A glutamate on one of the target's helices, flanked by a proline and a leucine, set a negative charge beside a nonpolar patch in the site reviewed here. The target was a DUF2249 domain-containing protein from Sulfurovum sp., possibly just one domain of it, and the binder was an antibody Fv. All structures came from a model, and every effect on binding was a prediction drawn from them rather than a measurement.

Target sequence: MIKIPLDARELEHPIPLQLAIGYLQKMSQEEYLYMLHRKRPVPLIELAKEKGFICLVEKDKQEVWHILISKNQEINLEELMDV

Starting design: VH: QVHLVQSGAEVKEPGSSVTVSCKASGGNFRYYRFSWVRQAPGQGLEWMGGIVLLADLVTSAQRFQGRVTFTADESTTTVYMDLSSLRSDDTAVYYCARAELNLKDDSPSRFNGDNESWGQGTLVTVSS VL: EIVMTQSPATLSLSSGERATLSCRASRSVRSGLAWYQQKPGQAPRLLIYDASTRATGFSARFAGSGSGTEFTLTISSLQSEDSAIYYCQQQSYFGPMTFGQGTKVEIK

Folding the sequences together gives this model.
């Protein structure tokens, strides 16, 4: 699996969402989005679920949100999580 | 101001198809959710589906099971509803509606409700 | 799928009375509920969103409340212009936007 990193911790709305949507539109079955964010990105999570992507969302000890998204239903996102 | 202007009333035979257009003016066409809602005579409102261009997303209500198609033409700021295999219980007024989504992560609200607009409605009559 | 159930079907009251309209969702929608007003021959008009936020242009006589599965629209002092059908509707960013069957408010 090929990681597409997106560090959105210093980005302002709507840039994190626009970038993430762009990646979801282009990603292959061998790719996954790994997003870091200061906030839980509820609109992105709901969009990904509506489009049939799998998601894993966790907050680390430094209060940073980790969001993994893939169109590949056969992978285990927990194994790809750095938290 | 924002206006949604729909195509005119239509009379159709059973088994045929209809296309209803909805031209939007004002605002950023890609940032809105466009919805289609119908109302049969003396009946309630029924959501049929919609389109969000920014998200590259088209949704349809389950009960229309592949009979309905929603499309958009960004160059003319027009959305379309195509309903096929018409039957007499498809006789209704068909509305388009536009709502601005509040997509901020920290917002207490999912919608900016003051930026919702409805078209005038299109009567589609399917002869019995 | 969510089913939105409204009661009563018809509410017939005198001018100045308090109207109470109920909406029940078959599963939790949290605060994601809208109310619409529709008058004869007109498109629906958004009245309340996010369960309790009143849309611009409606009197403070209209108040929405509730969360989860049970919601209420209250009209504190009915006016003749409030005669309409009121619909509740499940709000969704990207999923279904299901309507209730409506409550007709009649004013004598």

Residues are numbered sequentially along each chain, not by an antibody scheme. That glutamate was target E46. At the start it formed a salt bridge with heavy-chain R110 and lay against light-chain Y93 and F94 of CDR-L3. CDR-H2 met target L47, E50 and K51, CDR-H1 reached Q18, and CDR-H3 covered H13, L17 and the stretch from H37 to P41. Each trial was built on the incumbent, the best design so far, and compared with it.

Trial 1 changed heavy-chain L to F at position 54 and K to D at position 104. Predicted binding improved. In CDR-H2, the leucine had only grazed target I21, whereas the larger phenylalanine rested against it, a natural pairing of nonpolar side chains. In CDR-H3, the aspartate lay against target H13 as the lysine had. The fuller I21 contact was a plausible cause, but the pose also shifted and neither mutation was tested alone. Both were carried forward.

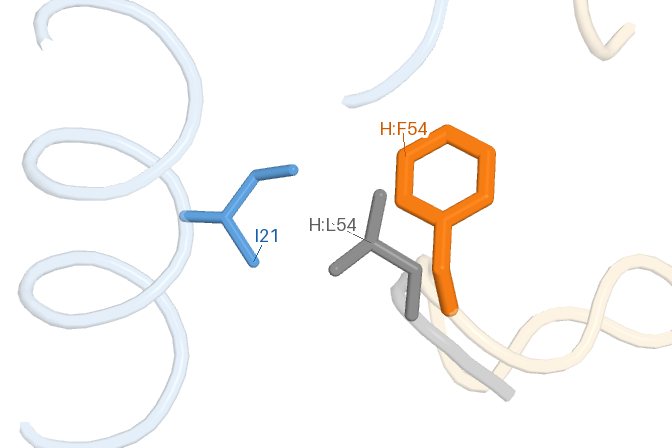
Heavy-chain L to F at position 54 beside target I21, with the old side chain in gray, the new one in orange and the target in blue. The close-ups each come from a single predicted structure, whose polar contacts are dashed; the text follows the consensus of the predictions, so the two can differ.

Trial 2 combined heavy-chain A to S at position 55 with L to E at position 103. The model made this variant far less likely to bind, and could not place it reliably. In the incumbent, A55 had nestled against target L47 and made a backbone hydrogen bond to K51, while L103 had covered target L17 and P43. Both mutations put polar groups against nonpolar surface, which probably carried a cost, especially for the charged glutamate. Neither was kept.

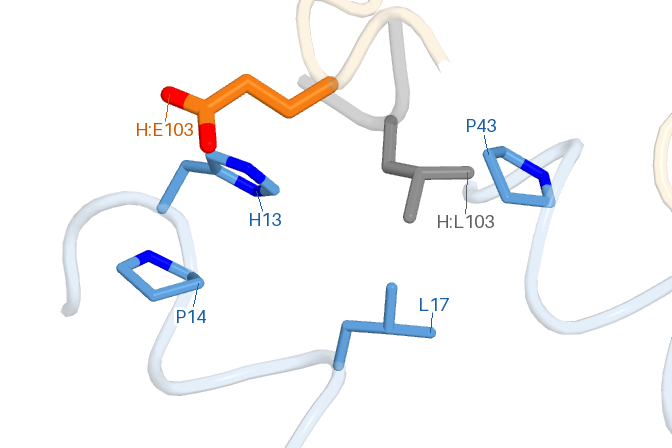
Heavy-chain L to E at position 103, laid onto the earlier pose, with target H13, P14, L17 and P43.

Trial 3 made one light-chain mutation, Y to R at position 93, and the design was predicted to bind more tightly. The tyrosine had lain along target V42, P43 and E46, with a backbone hydrogen bond to E46. The arginine still leaned on P43 and E46 and formed a salt bridge with the glutamate, which heavy-chain R110 no longer did. Heavy-chain Y31 regained a hydrogen bond to target Q18, while L103 and D104 drew away from target P43 and H13, respectively. Arginine seemed to suit the spot by offering a long stem for the proline and a positive tip for the acid. This variant became the incumbent.

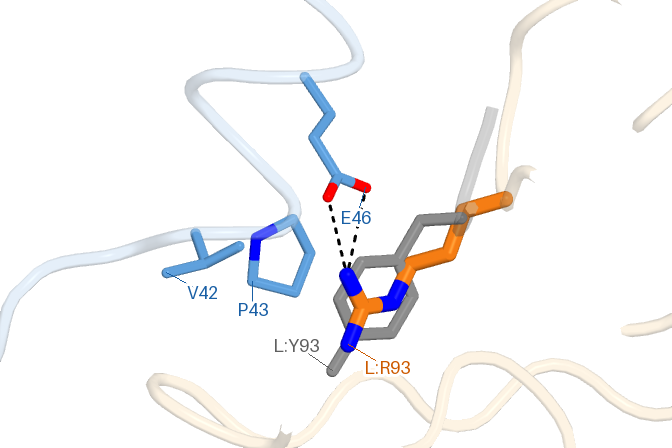
Light-chain Y to R at position 93, with target V42, P43 and E46.

Trial 4 changed heavy-chain D to N at position 104. Predicted binding was essentially unchanged. Either side chain merely brushed target H13 and P43, so the negative charge here appeared to matter little. The incumbent kept its aspartate.

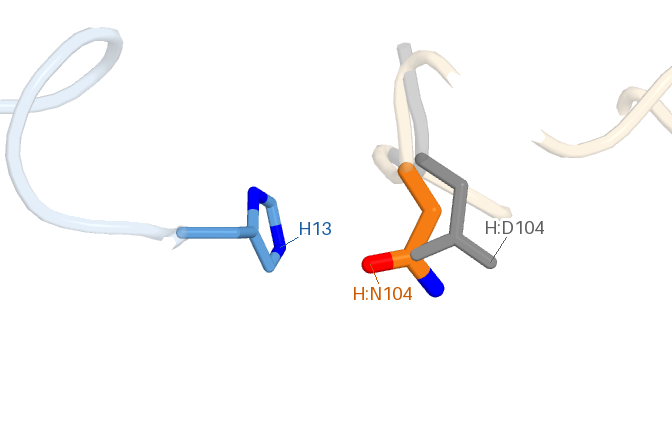
Heavy-chain D to N at position 104, near target H13.

Trial 5 paired heavy-chain L to F at position 103 with D to I at position 106. The modelled interaction got weaker. The phenylalanine kept the leucine's contact with target L17 and added H13. The isoleucine settled against target K39, where the aspartate had been only loosely near K39 and R40. Heavy-chain F54 and D56 also gained contacts, so the loss was not one of touching surface. Removing an acid from beside basic residues may have hurt, as may the bulkier ring. The pair was dropped.

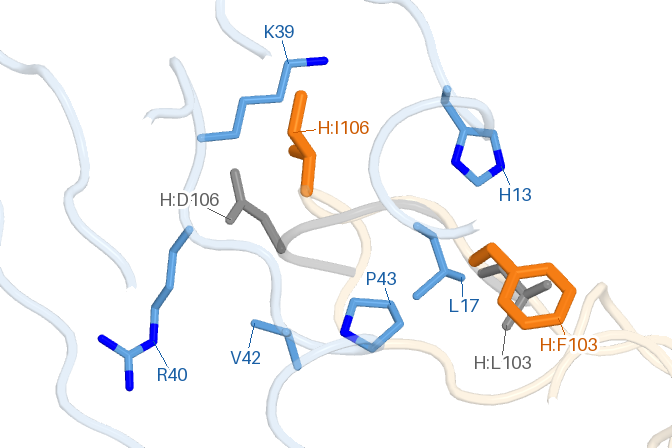
Heavy-chain L to F at position 103 and D to I at position 106, with target H13, L17, K39, R40, V42 and P43.

Trial 6 introduced heavy-chain L to R at position 103 and light-chain P to A at position 96. By the model, binding became much less likely, and no dependable pose emerged. The leucine had been against target L17, an unpromising partner for a charged group. The proline had hardly reached target E50, but it may have helped shape CDR-L3. Either change could have been responsible, and the incumbent stood.

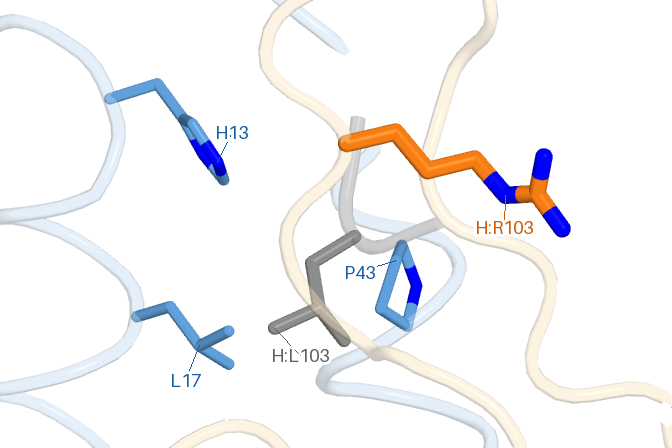
Heavy-chain L to R at position 103, laid onto the earlier pose, with target H13, L17 and P43.

In trial 7, the heavy chain took L to F at position 57 and L to N at position 103. The result was predicted to bind far more weakly. F57 retained the leucine's contacts with target L47 and E50 and extended to K51. N103 stayed on target L17, reached P43 and made a backbone hydrogen bond to H13. These added contacts did not explain the decline, although an amide is generally a poorer neighbour for leucine than another leucine is. Both were discarded.

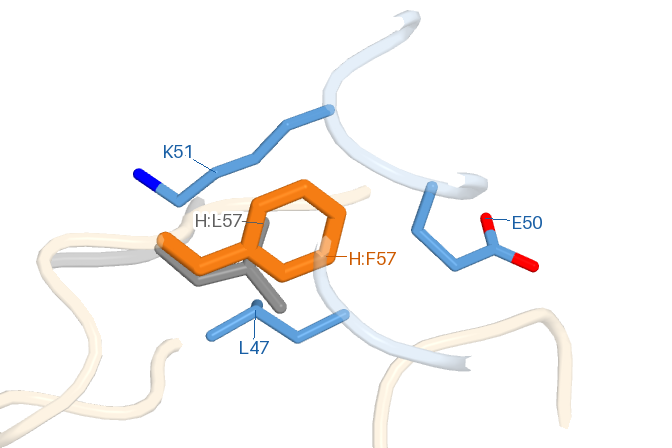
Heavy-chain L to F at position 57, with target L47, E50 and K51.

Trial 8 changed light-chain F to R at position 94, and predicted binding was sharply reduced. The ring had spanned target P43, E46, L47 and E50, whereas the arginine found no lasting partner despite the nearby glutamates. The pose moved, heavy-chain A55 left target L47, heavy-chain D56 lost its backbone hydrogen bond to K51, and light-chain R93 came off P43. The phenylalanine, which was retained, appeared to anchor the Fv on the nonpolar surface between the acids.

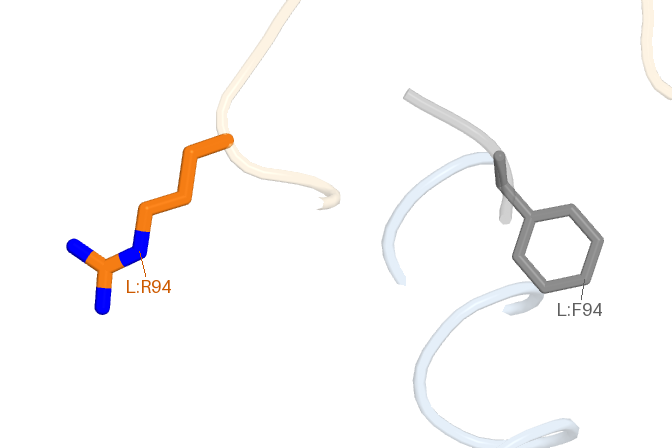
Light-chain F to R at position 94, with the old binder laid onto the new pose and no target residue close enough to draw.

Trial 9 joined heavy-chain L to F at position 103 with light-chain P to I at position 96. This variant was predicted to bind much worse. F103 held the contact with target L17 and added a backbone hydrogen bond to H13. I96 lost the proline's faint contact with target E50, and heavy-chain Y31 lost its hydrogen bond to Q18. An altered CDR-L3 shape or an oversized ring might have been the cause, but the two could not be separated. Neither went forward.

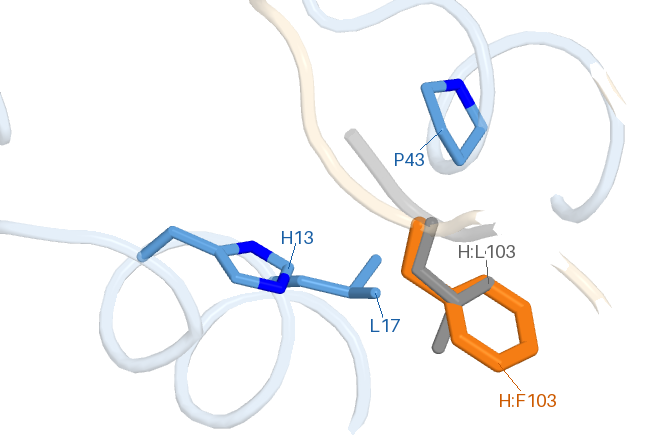
Heavy-chain L to F at position 103, with target H13, L17 and P43.

Trial 10 made two heavy-chain mutations, R to G at position 30 in CDR-H1 and P to D at position 108 in CDR-H3. The modelled interaction got stronger. Neither position had a persistent contact with the target before or after, so the contacts offered no explanation. Changes in loop flexibility or overall charge were possibilities only. Both entered the incumbent.

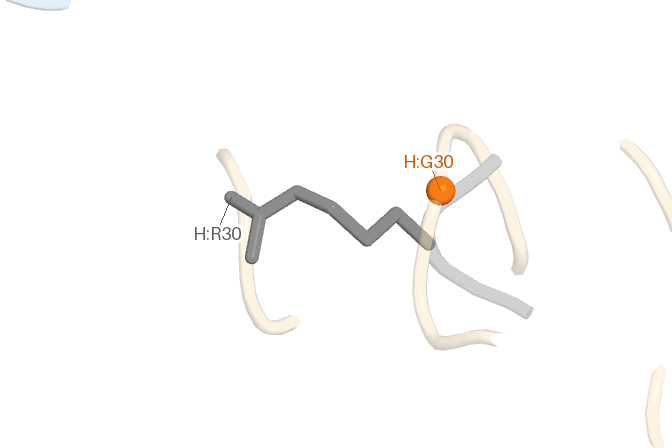
Heavy-chain R to G at position 30, with no target residue close enough to draw.

Trial 11 combined heavy-chain L to F at position 103 with light-chain R to K at position 93. Predicted binding fell steeply. The phenylalanine added target P43 to the contact with L17. The lysine, though still positive, only skimmed P43 and E46 and made no salt bridge. It may have lacked the reach and broad hydrogen-bonding tip of arginine, though F103 could have shared the blame. The incumbent was unchanged.

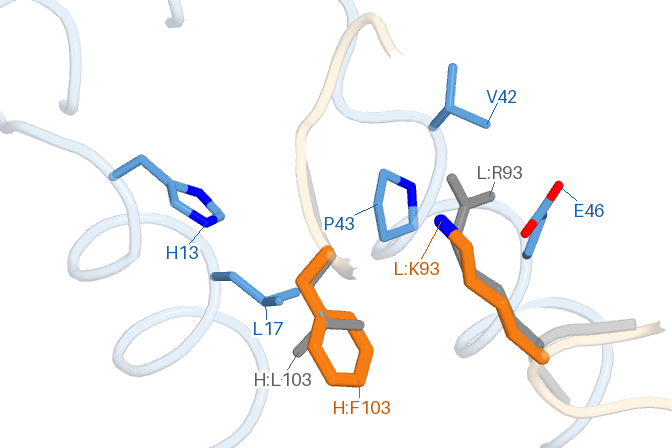
Heavy-chain L to F at position 103 and light-chain R to K at position 93, with target H13, L17, V42, P43 and E46.

Trial 12 changed light-chain R to Y at position 93, restoring the starting residue. The design was far less likely to bind, by the model. Tyrosine still lay against target P43 and E46, but a backbone hydrogen bond replaced the salt bridge. New CDR-H3 contacts, including a salt bridge from heavy-chain D106 to target R38, did not compensate. As a lone mutation, this supported the inference from trial 3 that the pairing of arginine with E46 mattered, and R93 stayed.

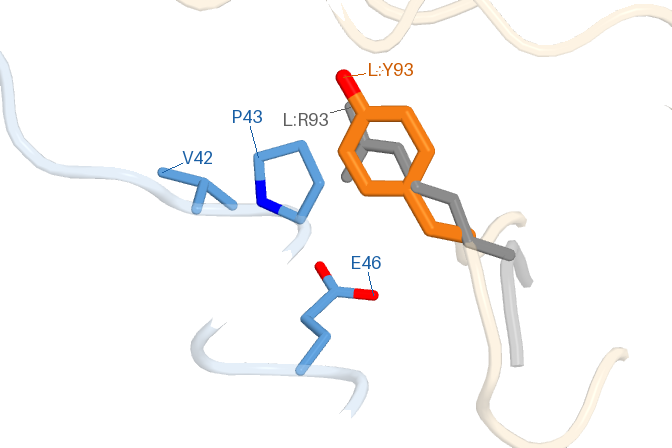
Light-chain R to Y at position 93, with target V42, P43 and E46.

Trial 13 brought together heavy-chain T to R at position 59 and light-chain R to H at position 93. The modelled interaction became much weaker. R59 formed a salt bridge with target E50, which the threonine had scarcely met. The mostly neutral histidine behaved like tyrosine, lying along target V42, P43 and E46 with a backbone hydrogen bond but no salt bridge. Heavy-chain E100 and N102 picked up target H13, but heavy-chain L57 left L47, and D105 lost H37 and K39. Either mutation may have contributed, and both were set aside.

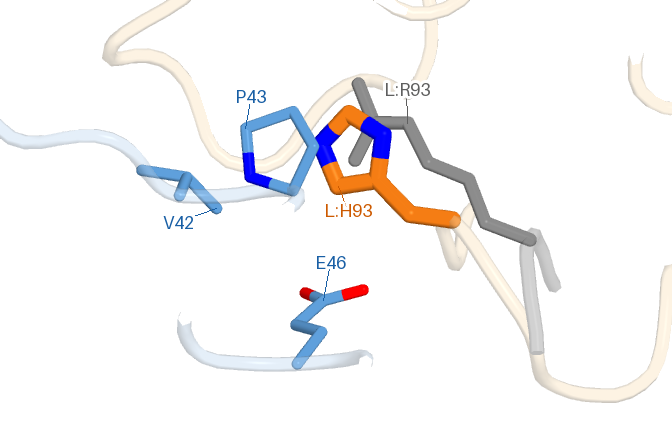
Light-chain R to H at position 93, with target V42, P43 and E46.

Trial 14 changed heavy-chain Y to F at position 31 and light-chain G to E at position 95. The pair was predicted to bind far worse. Without the hydroxyl, residue 31 gave up its hydrogen bond to target Q18 and lay against P14. E95 made no stable contact, and may have been repelled by target E50, which the glycine had just reached. Heavy-chain R110 recovered its salt bridge with target E46, but light-chain F94 slipped off P43 and E50, and heavy-chain A55 off L47. Neither mutation was isolated or adopted.

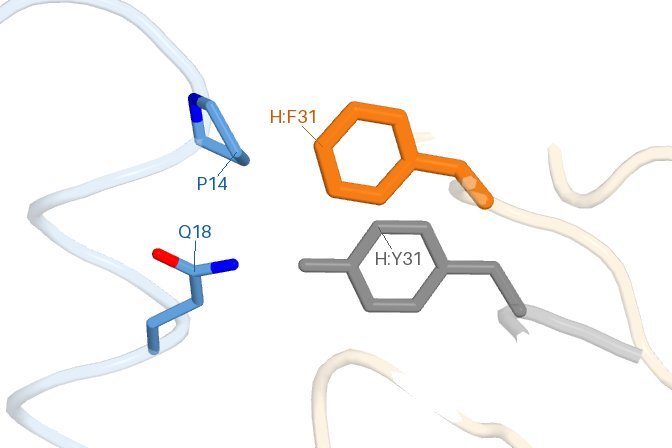
Heavy-chain Y to F at position 31, with target P14 and Q18.

Trial 15 changed heavy-chain T to K at position 59. Predicted binding was greatly reduced. The lysine turned the threonine's marginal contact with target E50 into a salt bridge, and heavy-chain Y31 and E100 gained contacts. As in trial 13, however, heavy-chain L57 lost target L47, and D105 lost its hydrogen bond to H37 and its contact with K39. The repeated pattern suggested that a long basic side chain here reached E50 at the expense of more useful contacts. The threonine remained.

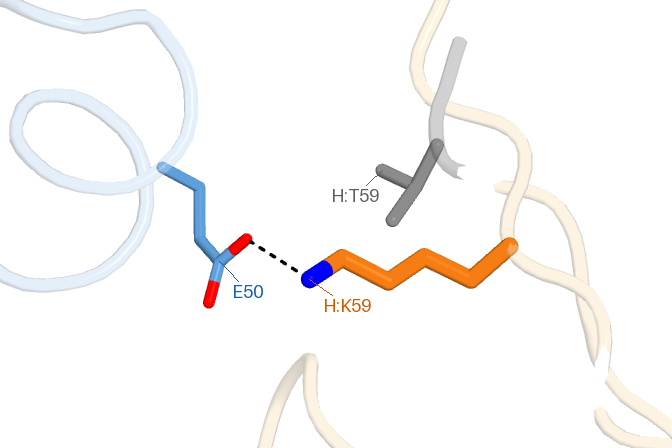
Heavy-chain T to K at position 59, with target E50.

The best design overall was the incumbent from trial 10, which had a confidently modelled interface and was predicted to bind far better than the start. It carried heavy-chain R to G at position 30, L to F at position 54, K to D at position 104 and P to D at position 108, plus light-chain Y to R at position 93.

Final design: VH: QVHLVQSGAEVKEPGSSVTVSCKASGGNFGYYRFSWVRQAPGQGLEWMGGIVLFADLVTSAQRFQGRVTFTADESTTTVYMDLSSLRSDDTAVYYCARAELNLDDDSDSRFNGDNESWGQGTLVTVSS VL: EIVMTQSPATLSLSSGERATLSCRASRSVRSGLAWYQQKPGQAPRLLIYDASTRATGFSARFAGSGSGTEFTLTISSLQSEDSAIYYCQQQSRFGPMTFGQGTKVEIK

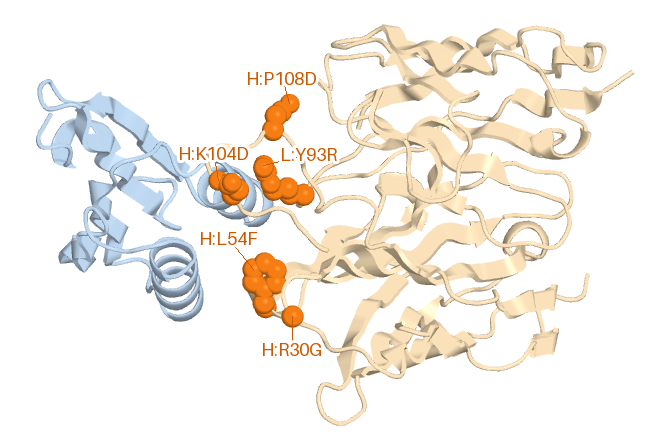
The whole final complex, with the target in pale blue, the binder in pale orange and the side chains that differ from the start as orange spheres.

The predictions most clearly favored two neighbouring light-chain residues: an arginine at 93 to pair with target E46, and a phenylalanine at 94 to cover P43, L47 and the adjacent glutamates. Around them, the preferred design had nonpolar heavy-chain side chains on nonpolar target residues, with F54 on I21, A55 and L57 on L47, and L103 on L17. Every replacement of L103, whether charged, polar or aromatic, came with a predicted loss, though always alongside another mutation. Polar support came from heavy-chain Y31 at target Q18, backbone hydrogen bonds from A55 and D56 to K51, and the acids D105 and D106 at H37 and K39. Heavy-chain position 104 accepted aspartate and asparagine alike.

The predictions argued against giving up light-chain R93, against arginine at light-chain 94 and against long basic side chains at heavy-chain 59. Less certainly, they favored leaving light-chain G95 and P96 alone. A new salt bridge or a wider footprint was no guarantee of better predicted binding, particularly when contacts with target L47, H37 and K39 were lost in exchange.